The binder covered a helix of the Fromanvirus minor tail protein, along with neighboring strands and loops, a surface that mixed acidic side chains with nonpolar ones. The binder was an antibody Fv, and residues were numbered sequentially along each chain. All structures were models, and every verdict on binding was a prediction from the modeled interface, not a measurement.

Target sequence: MEEYDFALRYEGRMEPEGPWIEVLVPATSLEEAQAGYDLSLPTMEGNENLRNLEVVYTPKIKWSVWPQ

Starting design: VH: EVQLLESGGGLEQPGGSLRLSCVVSGFTISDYHMNWVRQAPGKGLEWVAIIPKYTNSEYHADSVKGRFTISRDDSKNTLFLQMNNLRAEDTAVYYCTTGGFGTSKYYYDFWGQGTLVTVSS VL: DIVMTQSPLSLPVSPGEPASISCRSTQSLLHLFEERLDWYLQKPGQSPQLLIYLASKRYSGVPDRFSGSGSGTYFTLKISRVEAEDFGVYYCVQTGHLPFTFGQGTKLEIK

This is the structural model for those sequences.
Amino acid sequence: MEEYDFALRYEGRMEPEGPWIEVLVPATSLEEAQAGYDLSLPTMEGNENLRNLEVVYTPKIKWSVWPQ
Amino acid sequence: EVQLLESGGGLEQPGGSLRLSCVVSGFTISDYHMNWVRQAPGKGLEWVAIIPKYTNSEYHADSVKGRFTISRDDSKNTLFLQMNNLRAEDTAVYYCTTGGFGTSKYYYDFWGQGTLVTVSS
Amino acid sequence: DIVMTQSPLSLPVSPGEPASISCRSTQSLLHLFEERLDWYLQKPGQSPQLLIYLASKRYSGVPDRFSGSGSGTYFTLKISRVEAEDFGVYYCVQTGHLPFTFGQGTKLEIK
Repeated sequence: MEEYDFALRYEGRMEPEGPWIEVLVPATSLEEAQAGYDLSLPTMEGNENLRNLEVVYTPKIKWSVWPQ
Repeated sequence: EVQLLESGGGLEQPGGSLRLSCVVSGFTISDYHMNWVRQAPGKGLEWVAIIPKYTNSEYHADSVKGRFTISRDDSKNTLFLQMNNLRAEDTAVYYCTTGGFGTSKYYYDFWGQGTLVTVSS
Repeated sequence: DIVMTQSPLSLPVSPGEPASISCRSTQSLLHLFEERLDWYLQKPGQSPQLLIYLASKRYSGVPDRFSGSGSGTYFTLKISRVEAEDFGVYYCVQTGHLPFTFGQGTKLEIK
């Protein structure tokens, strides 16, 4: 019954002492987000300008009719 | 010297099965993304399956999902593709290849010679 | 799935002439701050070989007459002066998102 939207989240910076920028890459399913994580994880190795690769989720938005 | 040697191709009937092997020397396969990529005769390249570096996860193209299974045996440094319920459209040369990469400094491109799978109708 | 569309599909060229091949994607290929677009050459009877990775970076041993450019959804491979060993089929591939998807190929042929 519970449904979620999924994304791949990471942080990156343009240079070694620059500010960190959070990036969300939307996915259409948990399987897609997990695939993106597995594909991207090796790229994080040895790259000091990338960090905090995670699969993240949130409940789907559900619209209700406003009571009159 | 890096070598990827595919084997196990051949002629099969629709609905049949084959198991492809890729014996690797010159590098450790668990340190790389390991892929199967196929090419139908006279056609372009199509990605089939991957085991990403540092994972035990297996991912397959929708066209083969549920029929083909990628796997590896790290003790033999060998990649496999189990191909079940073969169809005529699976006819192709199958390549074992590293594909994928780490950072911009660690990009390796190794391909085998390919093994031909023919599924006759 | 991300669809990759190459143009032209056939490119007749004489040795010494420049060549340009384009690749379009249905989605941005930017991922982890890099354009996840590679270019391959398949010579007749051979396995594919990498020329350009991450849109613009030449693979080890690739001559500097090959250059790649582009971002987002539009990418170009250029050969400044085509040589005899350059003939074959060129493929772009996106490697940022599974499934990996190839363009349909551009045959560079002698004319």

At the start, the heavy chain lay against the target's Asp38, Pro42 and Glu45, while the light chain reached Tyr10, Ser40 and the stretch from Gly12 to Met14. Both chains touched its Leu39. Each step edited the parent, the best design up to then.

The first step put phenylalanine in place of light-chain Leu32 and came out far behind in the prediction. Leucine had packed against the target's Tyr10, Ser40 and Thr43, with its backbone hydrogen-bonded to Tyr10. The variant had no reliable pose, perhaps because a rigid ring fitted that space poorly.

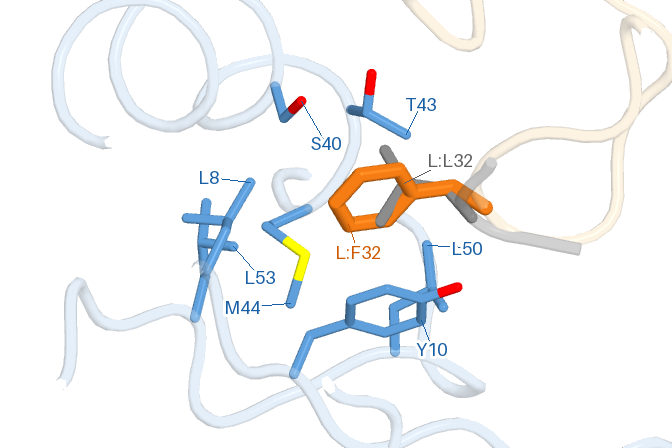
Phenylalanine in place of light-chain Leu32 near Tyr10, Ser40 and Thr43, with the old side chain gray, the new one orange and target residues blue. Dashes in these pictures mark polar contacts in a single prediction; some don't hold up in repeat predictions, and the text doesn't count them.

Step 2 combined leucine in place of heavy-chain Ile50, aspartate in place of heavy-chain Gly102, tryptophan in place of light-chain Phe33 and serine in place of light-chain Arg36. It was predicted to diminish binding, and its placement was uncertain. Phe33 had rested on the target's Tyr10 and Gly12 to Met14, whereas the others only grazed Leu39 or Thr43. No edit could be blamed individually.

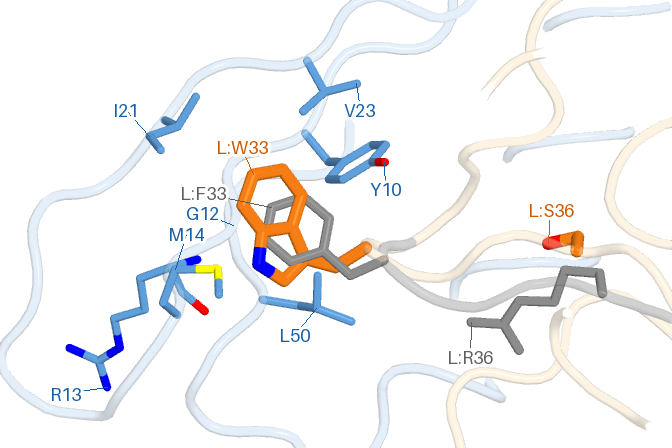
Tryptophan in place of light-chain Phe33 and serine in place of light-chain Arg36, with target Tyr10 and Gly12 to Met14.

Isoleucine in place of light-chain Phe33, alone in step 3, was predicted to diminish binding sharply. No trustworthy pose emerged. A smaller, branched side chain probably could not cover the target around Gly12 as the flat ring had.

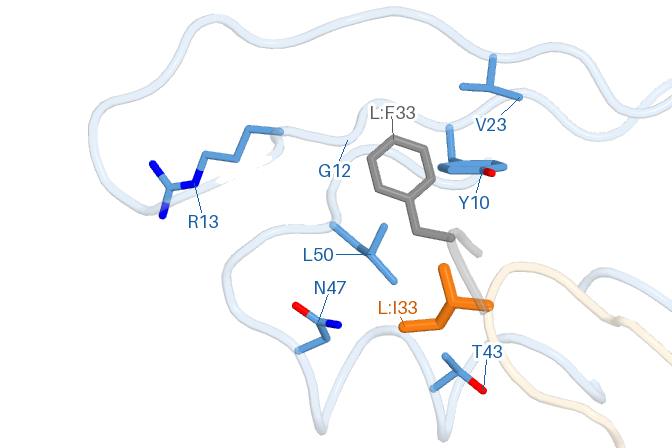
Isoleucine in place of light-chain Phe33, with target Tyr10, Gly12 and Arg13.

Step 4 introduced aspartate in place of both heavy-chain Tyr54 and Thr103, arginine in place of light-chain His31 and tyrosine in place of light-chain Leu32. It fell far behind in the prediction, without a dependable pose. Tyr54 had hydrogen-bonded to the target's Glu45, His31 to Ser40, and Thr103 had leaned on Asn47. Added acids near Glu45 may have been repelled, though another ring at light-chain 32 was equally suspect.

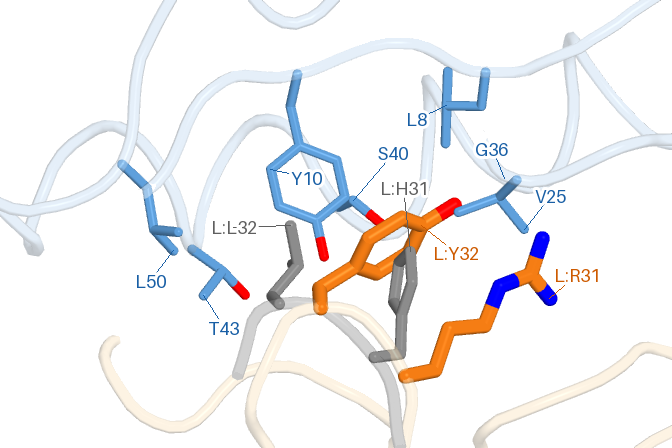
Tyrosine in place of light-chain Leu32 and arginine in place of light-chain His31, with target Tyr10, Ser40 and Thr43.

In step 5 came aspartate in place of heavy-chain Ser57 and, on the light chain, isoleucine in place of Leu32, lysine in place of Arg36 and alanine in place of Leu98. Predicted binding diminished greatly, and the pose was unresolved. Ser57 had hydrogen-bonded to the target's Asp38, so aspartate there risked pairing like charges. The loss could also have come from reshaping Leu32 or trimming Leu98 beside the target's Ala35 and Leu39.

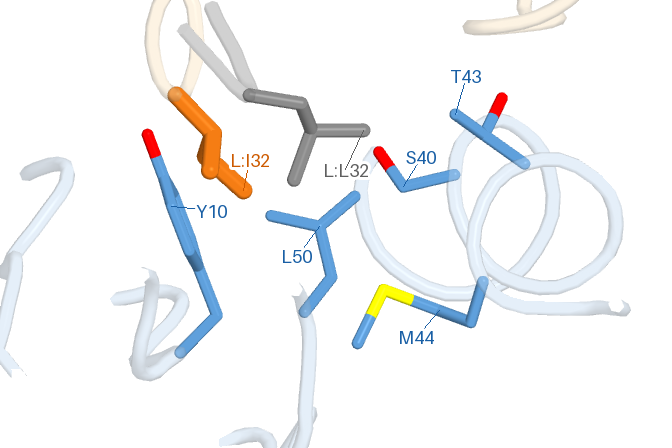
Isoleucine in place of light-chain Leu32, overlaid on the parent's pose, with target Tyr10, Ser40 and Thr43.

Tyrosine in place of heavy-chain Pro52, threonine in place of heavy-chain Phe101 and tryptophan in place of light-chain His31 left step 6 far behind in the prediction. Pro52 had sat against the target's Asp38, Phe101 had brushed Thr43, and His31 had bonded to Ser40. The larger rings may have crowded the helix, but no credible pose was available to show it.

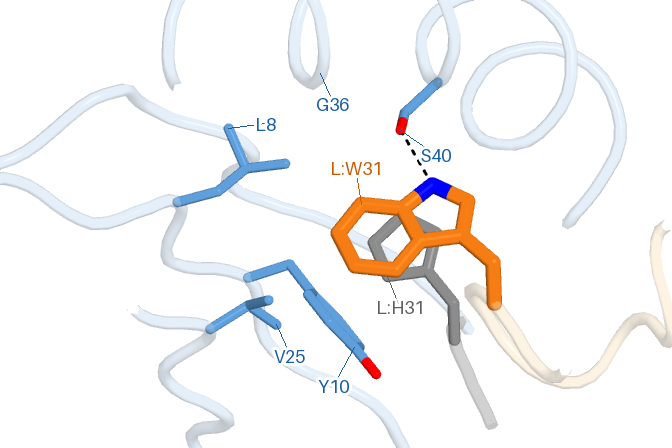
Tryptophan in place of light-chain His31, with target Tyr10, Val25 and Ser40.

Step 7, tyrosine in place of heavy-chain Thr103, was predicted to diminish binding. Threonine had packed against the target's Asn47, and the variant could not be placed with confidence. Room beside that target loop may have been limited.

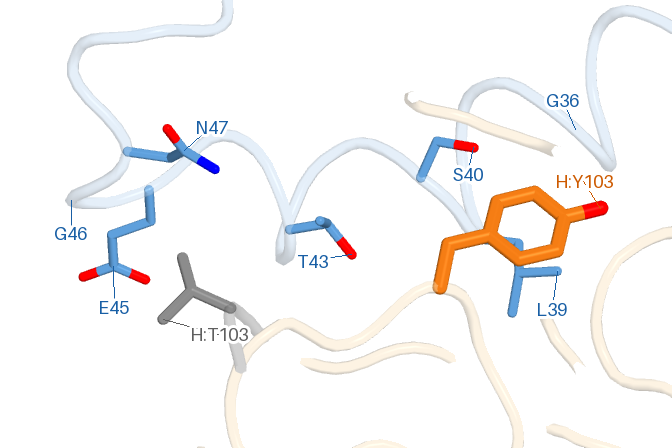
Tyrosine in place of heavy-chain Thr103, overlaid on the parent's pose, with target Thr43, Glu45 and Asn47.

Step 8, arginine in place of heavy-chain Ser57, was predicted to boost binding and became the parent. Serine's hydrogen bond to the target's Asp38 gave way to a salt bridge, and the longer side chain packed against Gln34. Heavy-chain Tyr59 also gained hydrogen bonds to the backbone of the target's Gln34 and Ala35. Positive charge and reach appeared to suit this acidic part of the helix.

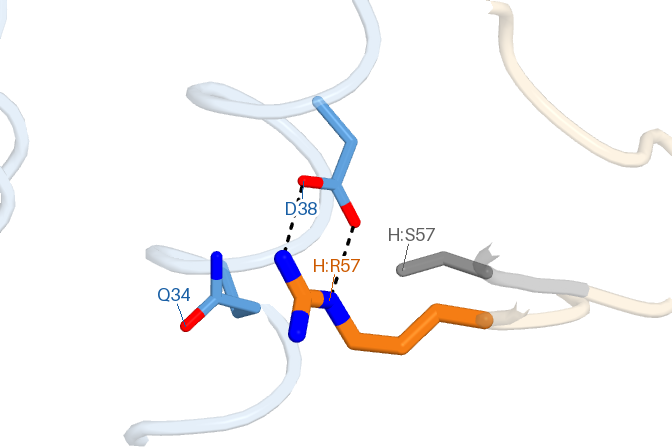
Arginine in place of heavy-chain Ser57, with target Gln34 and Asp38.

Step 9 placed serine, leucine and valine in place of heavy-chain Ile50, Pro52 and Tyr54 respectively, with glycine in place of light-chain Leu32. It came out far behind in the prediction and lacked a reliable pose. Valine could not reproduce Tyr54's hydrogen bond to the target's Glu45, and glycine had no side chain to lay against Tyr10, but these effects were inseparable from the other edits.

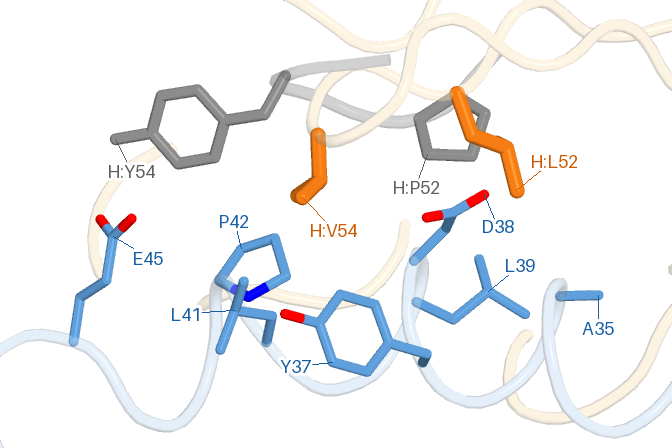
Valine in place of heavy-chain Tyr54 and leucine in place of heavy-chain Pro52, with target Asp38, Pro42 and Glu45.

Step 10 edited the heavy chain with lysine in place of Thr55, isoleucine in place of Tyr59 and asparagine in place of Thr103. A large loss of binding was predicted, with the pose in doubt. The threonines had touched the target's Asp38 and Thr43 respectively. Tyr59 had hydrogen-bonded to Asp38 and the helix backbone, which isoleucine's side chain could not do, making that edit a plausible cause.

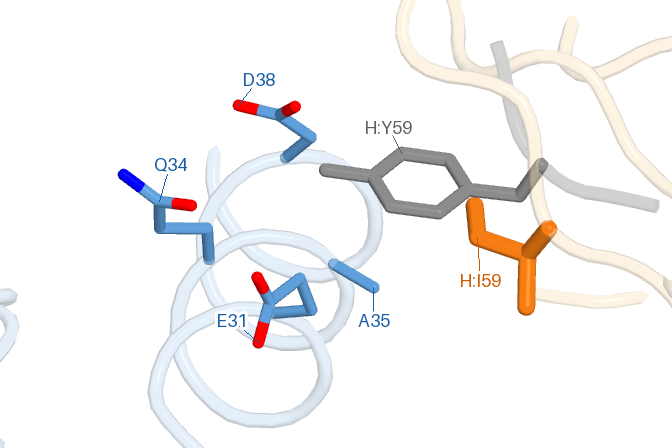
Isoleucine in place of heavy-chain Tyr59, with target Gln34, Ala35 and Asp38.

Step 11 brought valine in place of heavy-chain Gly102, glycine in place of heavy-chain Ser104, phenylalanine in place of light-chain Arg36 and valine in place of light-chain Gly96. The set came out ahead in the prediction and was carried forward. Positions that had only skimmed the target's Thr43 now engaged it, Val102 through a backbone hydrogen bond and Phe36 through packing. Gly104 shifted from grazing Asn47 to grazing Thr43, and Val96 made no lasting contact.

Light-chain Leu32 and Leu98 gained packing on the target's Met44 and Leu39 respectively, while light-chain Phe33 left Tyr10 and heavy-chain His33 lost a hydrogen bond to the Leu39 backbone. A closer fit around Thr43 may have outweighed those losses, though no edit was isolated.

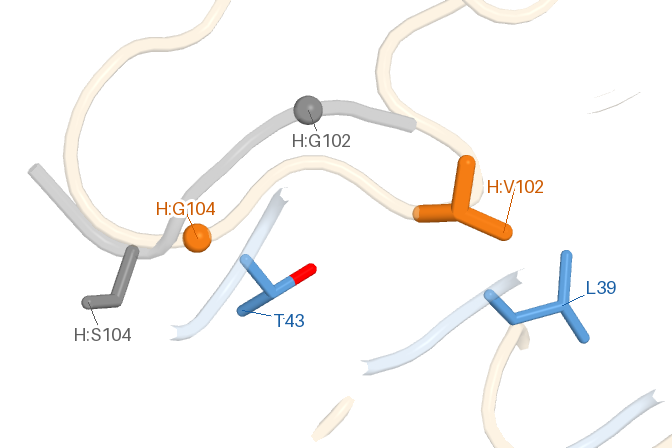
Valine in place of heavy-chain Gly102 and glycine in place of heavy-chain Ser104, with the old binder overlaid on the new pose beside target Leu39 and Thr43.

With histidine in place of heavy-chain Thr55, step 12 was about level in the prediction and was not kept. Packing moved from the target's Asp38 to Tyr37. Heavy-chain His33 regained its hydrogen bond and heavy-chain Tyr54 and Phe101 added packing, while light-chain Phe36 left Thr43, apparently an even trade.

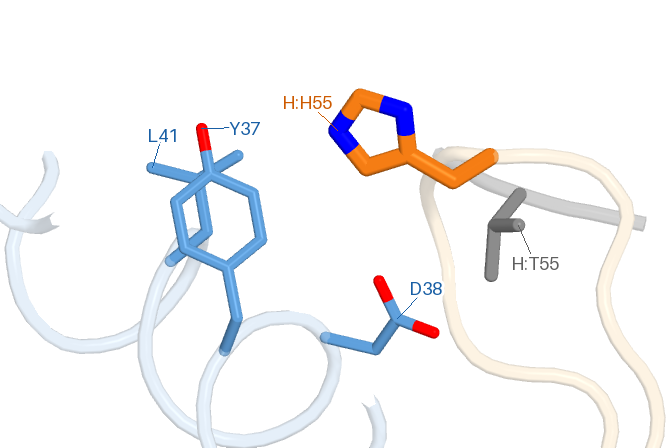
Histidine in place of heavy-chain Thr55, with target Tyr37, Asp38 and Leu41.

Tyrosine in place of light-chain Leu32, by itself in step 13, came out far behind in the prediction. Leucine had by then been nestled among the target's Tyr10, Ser40, Thr43, Met44 and Leu50. As with phenylalanine, no convincing pose remained, suggesting a pocket matched to leucine's shape.

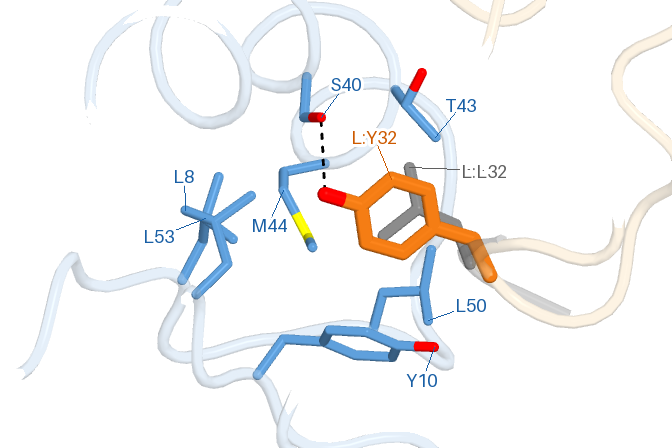
Tyrosine in place of light-chain Leu32, with target Tyr10, Ser40, Thr43, Met44 and Leu50.

Step 14 joined glycine in place of heavy-chain Lys53, isoleucine in place of heavy-chain Gly99 and arginine in place of light-chain His97. Together they were predicted to boost binding, giving a new parent. Glycine surrendered lysine's salt bridge to the target's Glu45 and its packing on Pro42. Ile99 made no steady contact, and Arg97 only brushed Val25, Glu32 and Leu39, so the edited residues' contacts did not explain the gain.

Elsewhere, heavy-chain His33 bonded to the target's Leu39 backbone, Phe101 packed on Pro42, and Val102 added a backbone-to-backbone hydrogen bond with Thr43. Light-chain Leu32 left Met44 and Phe36 left Thr43. The benefit may have come indirectly, from how the loops settled.

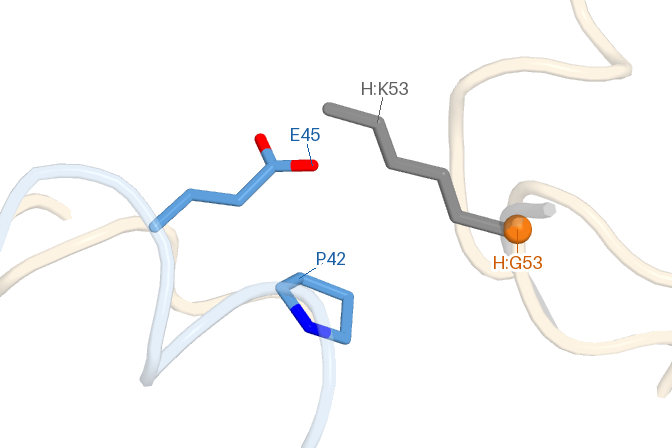
Glycine in place of heavy-chain Lys53, with target Pro42 and Glu45.

Step 15 edited the light chain with lysine in place of Glu34, glutamine in place of Glu35 and isoleucine in place of Thr95. Predicted binding was essentially unchanged, and the parent stayed. None of the old residues had steadily touched the target, and of the new ones only Lys34 did, at Thr43. These positions seemed peripheral.

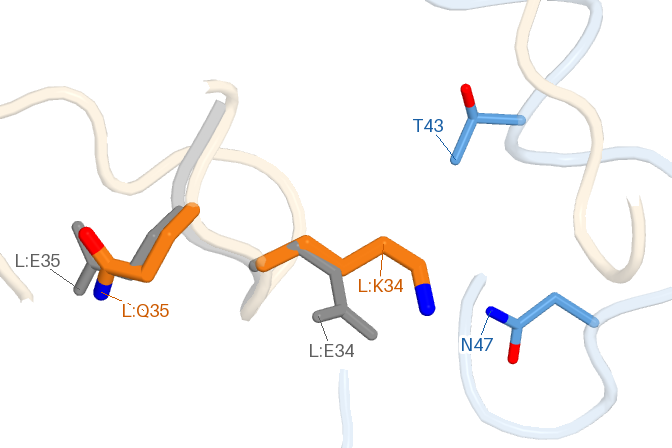
Lysine in place of light-chain Glu34 and glutamine in place of light-chain Glu35, with target Thr43 and Asn47.

Step 16 put asparagine, histidine and serine in place of heavy-chain Tyr54, Arg57 and Lys105 respectively, and isoleucine in place of light-chain Phe33. It came out behind in the prediction. His57 kept a hydrogen bond to the target's Asp38 but lost the salt bridge, and Ile33 abandoned Gly12 to Met14 for Leu50. Asn54 and Ser105 made no steady contact. A new salt bridge from light-chain Arg97 to the target's Glu32 apparently did not compensate.

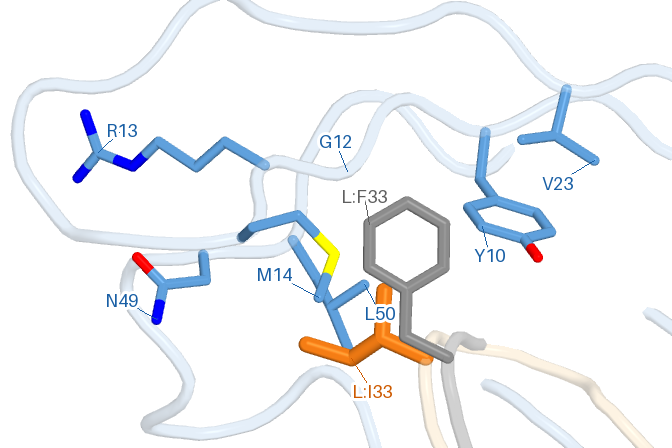
Isoleucine in place of light-chain Phe33, with target Gly12, Arg13, Met14 and Leu50.

Arginine in place of heavy-chain Tyr54, leucine in place of light-chain Arg97 and tryptophan in place of light-chain Leu98 made up step 17, which was predicted to diminish binding. Arg54 turned a faint contact with the target's Glu45 into a salt bridge. However, Leu97 only grazed Glu32, and Trp98 exchanged leucine's packing on Leu39 for glancing contacts, which may have cost more than the charge pair gave.

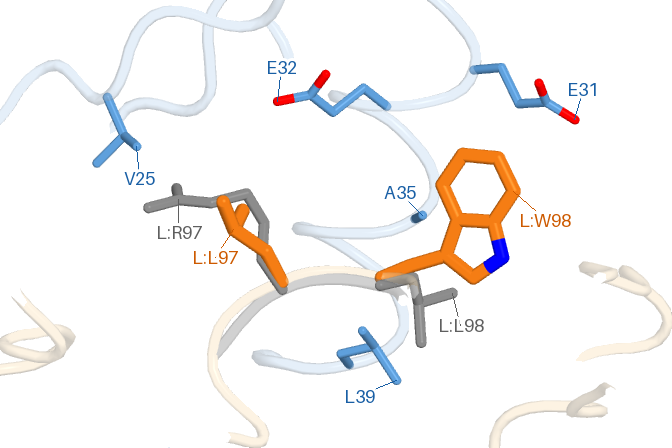
Tryptophan in place of light-chain Leu98 and leucine in place of light-chain Arg97, with target Glu32, Ala35 and Leu39.

The best design was that of step 14, far ahead of the start in the prediction and with a confidently modeled interface. It carried heavy-chain Gly53, Arg57, Ile99, Val102 and Gly104, and light-chain Phe36, Val96 and Arg97.

Final design: VH: EVQLLESGGGLEQPGGSLRLSCVVSGFTISDYHMNWVRQAPGKGLEWVAIIPGYTNREYHADSVKGRFTISRDDSKNTLFLQMNNLRAEDTAVYYCTTIGFVTGKYYYDFWGQGTLVTVSS VL: DIVMTQSPLSLPVSPGEPASISCRSTQSLLHLFEEFLDWYLQKPGQSPQLLIYLASKRYSGVPDRFSGSGSGTYFTLKISRVEAEDFGVYYCVQTVRLPFTFGQGTKLEIK

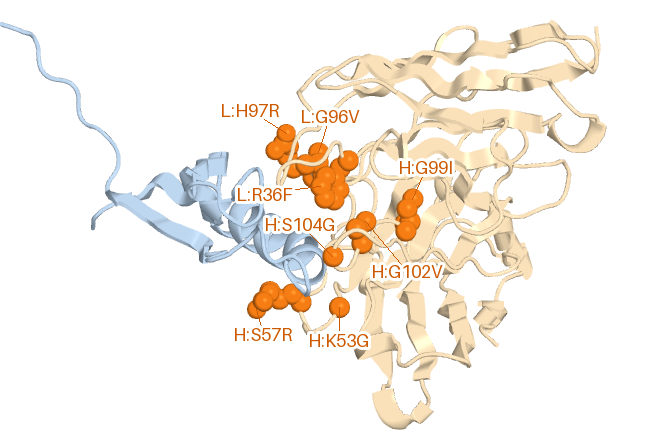
The final complex, with the target pale blue, the binder pale orange and side chains that differ from the start as orange spheres.

The predictions favored leucine at light-chain 32, against the target's Tyr10, Ser40 and Thr43, and phenylalanine at light-chain 33, across Gly12 to Met14. They favored arginine at heavy-chain 57 to pair with Asp38, with hydrogen-bonding Tyr59 alongside. In the best model, heavy-chain His33 and light-chain Leu98 and Phe100 surrounded the target's Leu39, light-chain His31 bonded to Ser40, and heavy-chain Val102, Thr103 and Gly104 hydrogen-bonded along the stretch from Pro42 to Glu45, largely through backbone atoms.

The clearest things to avoid were aromatic rings at light-chain 32, isoleucine at light-chain 33 and tyrosine at heavy-chain 103. Added aspartates near the target's acids also fared poorly, though only in combinations. Positive charge was no general remedy: the predictions rewarded it at Asp38, but the best design did without a salt bridge to Glu45.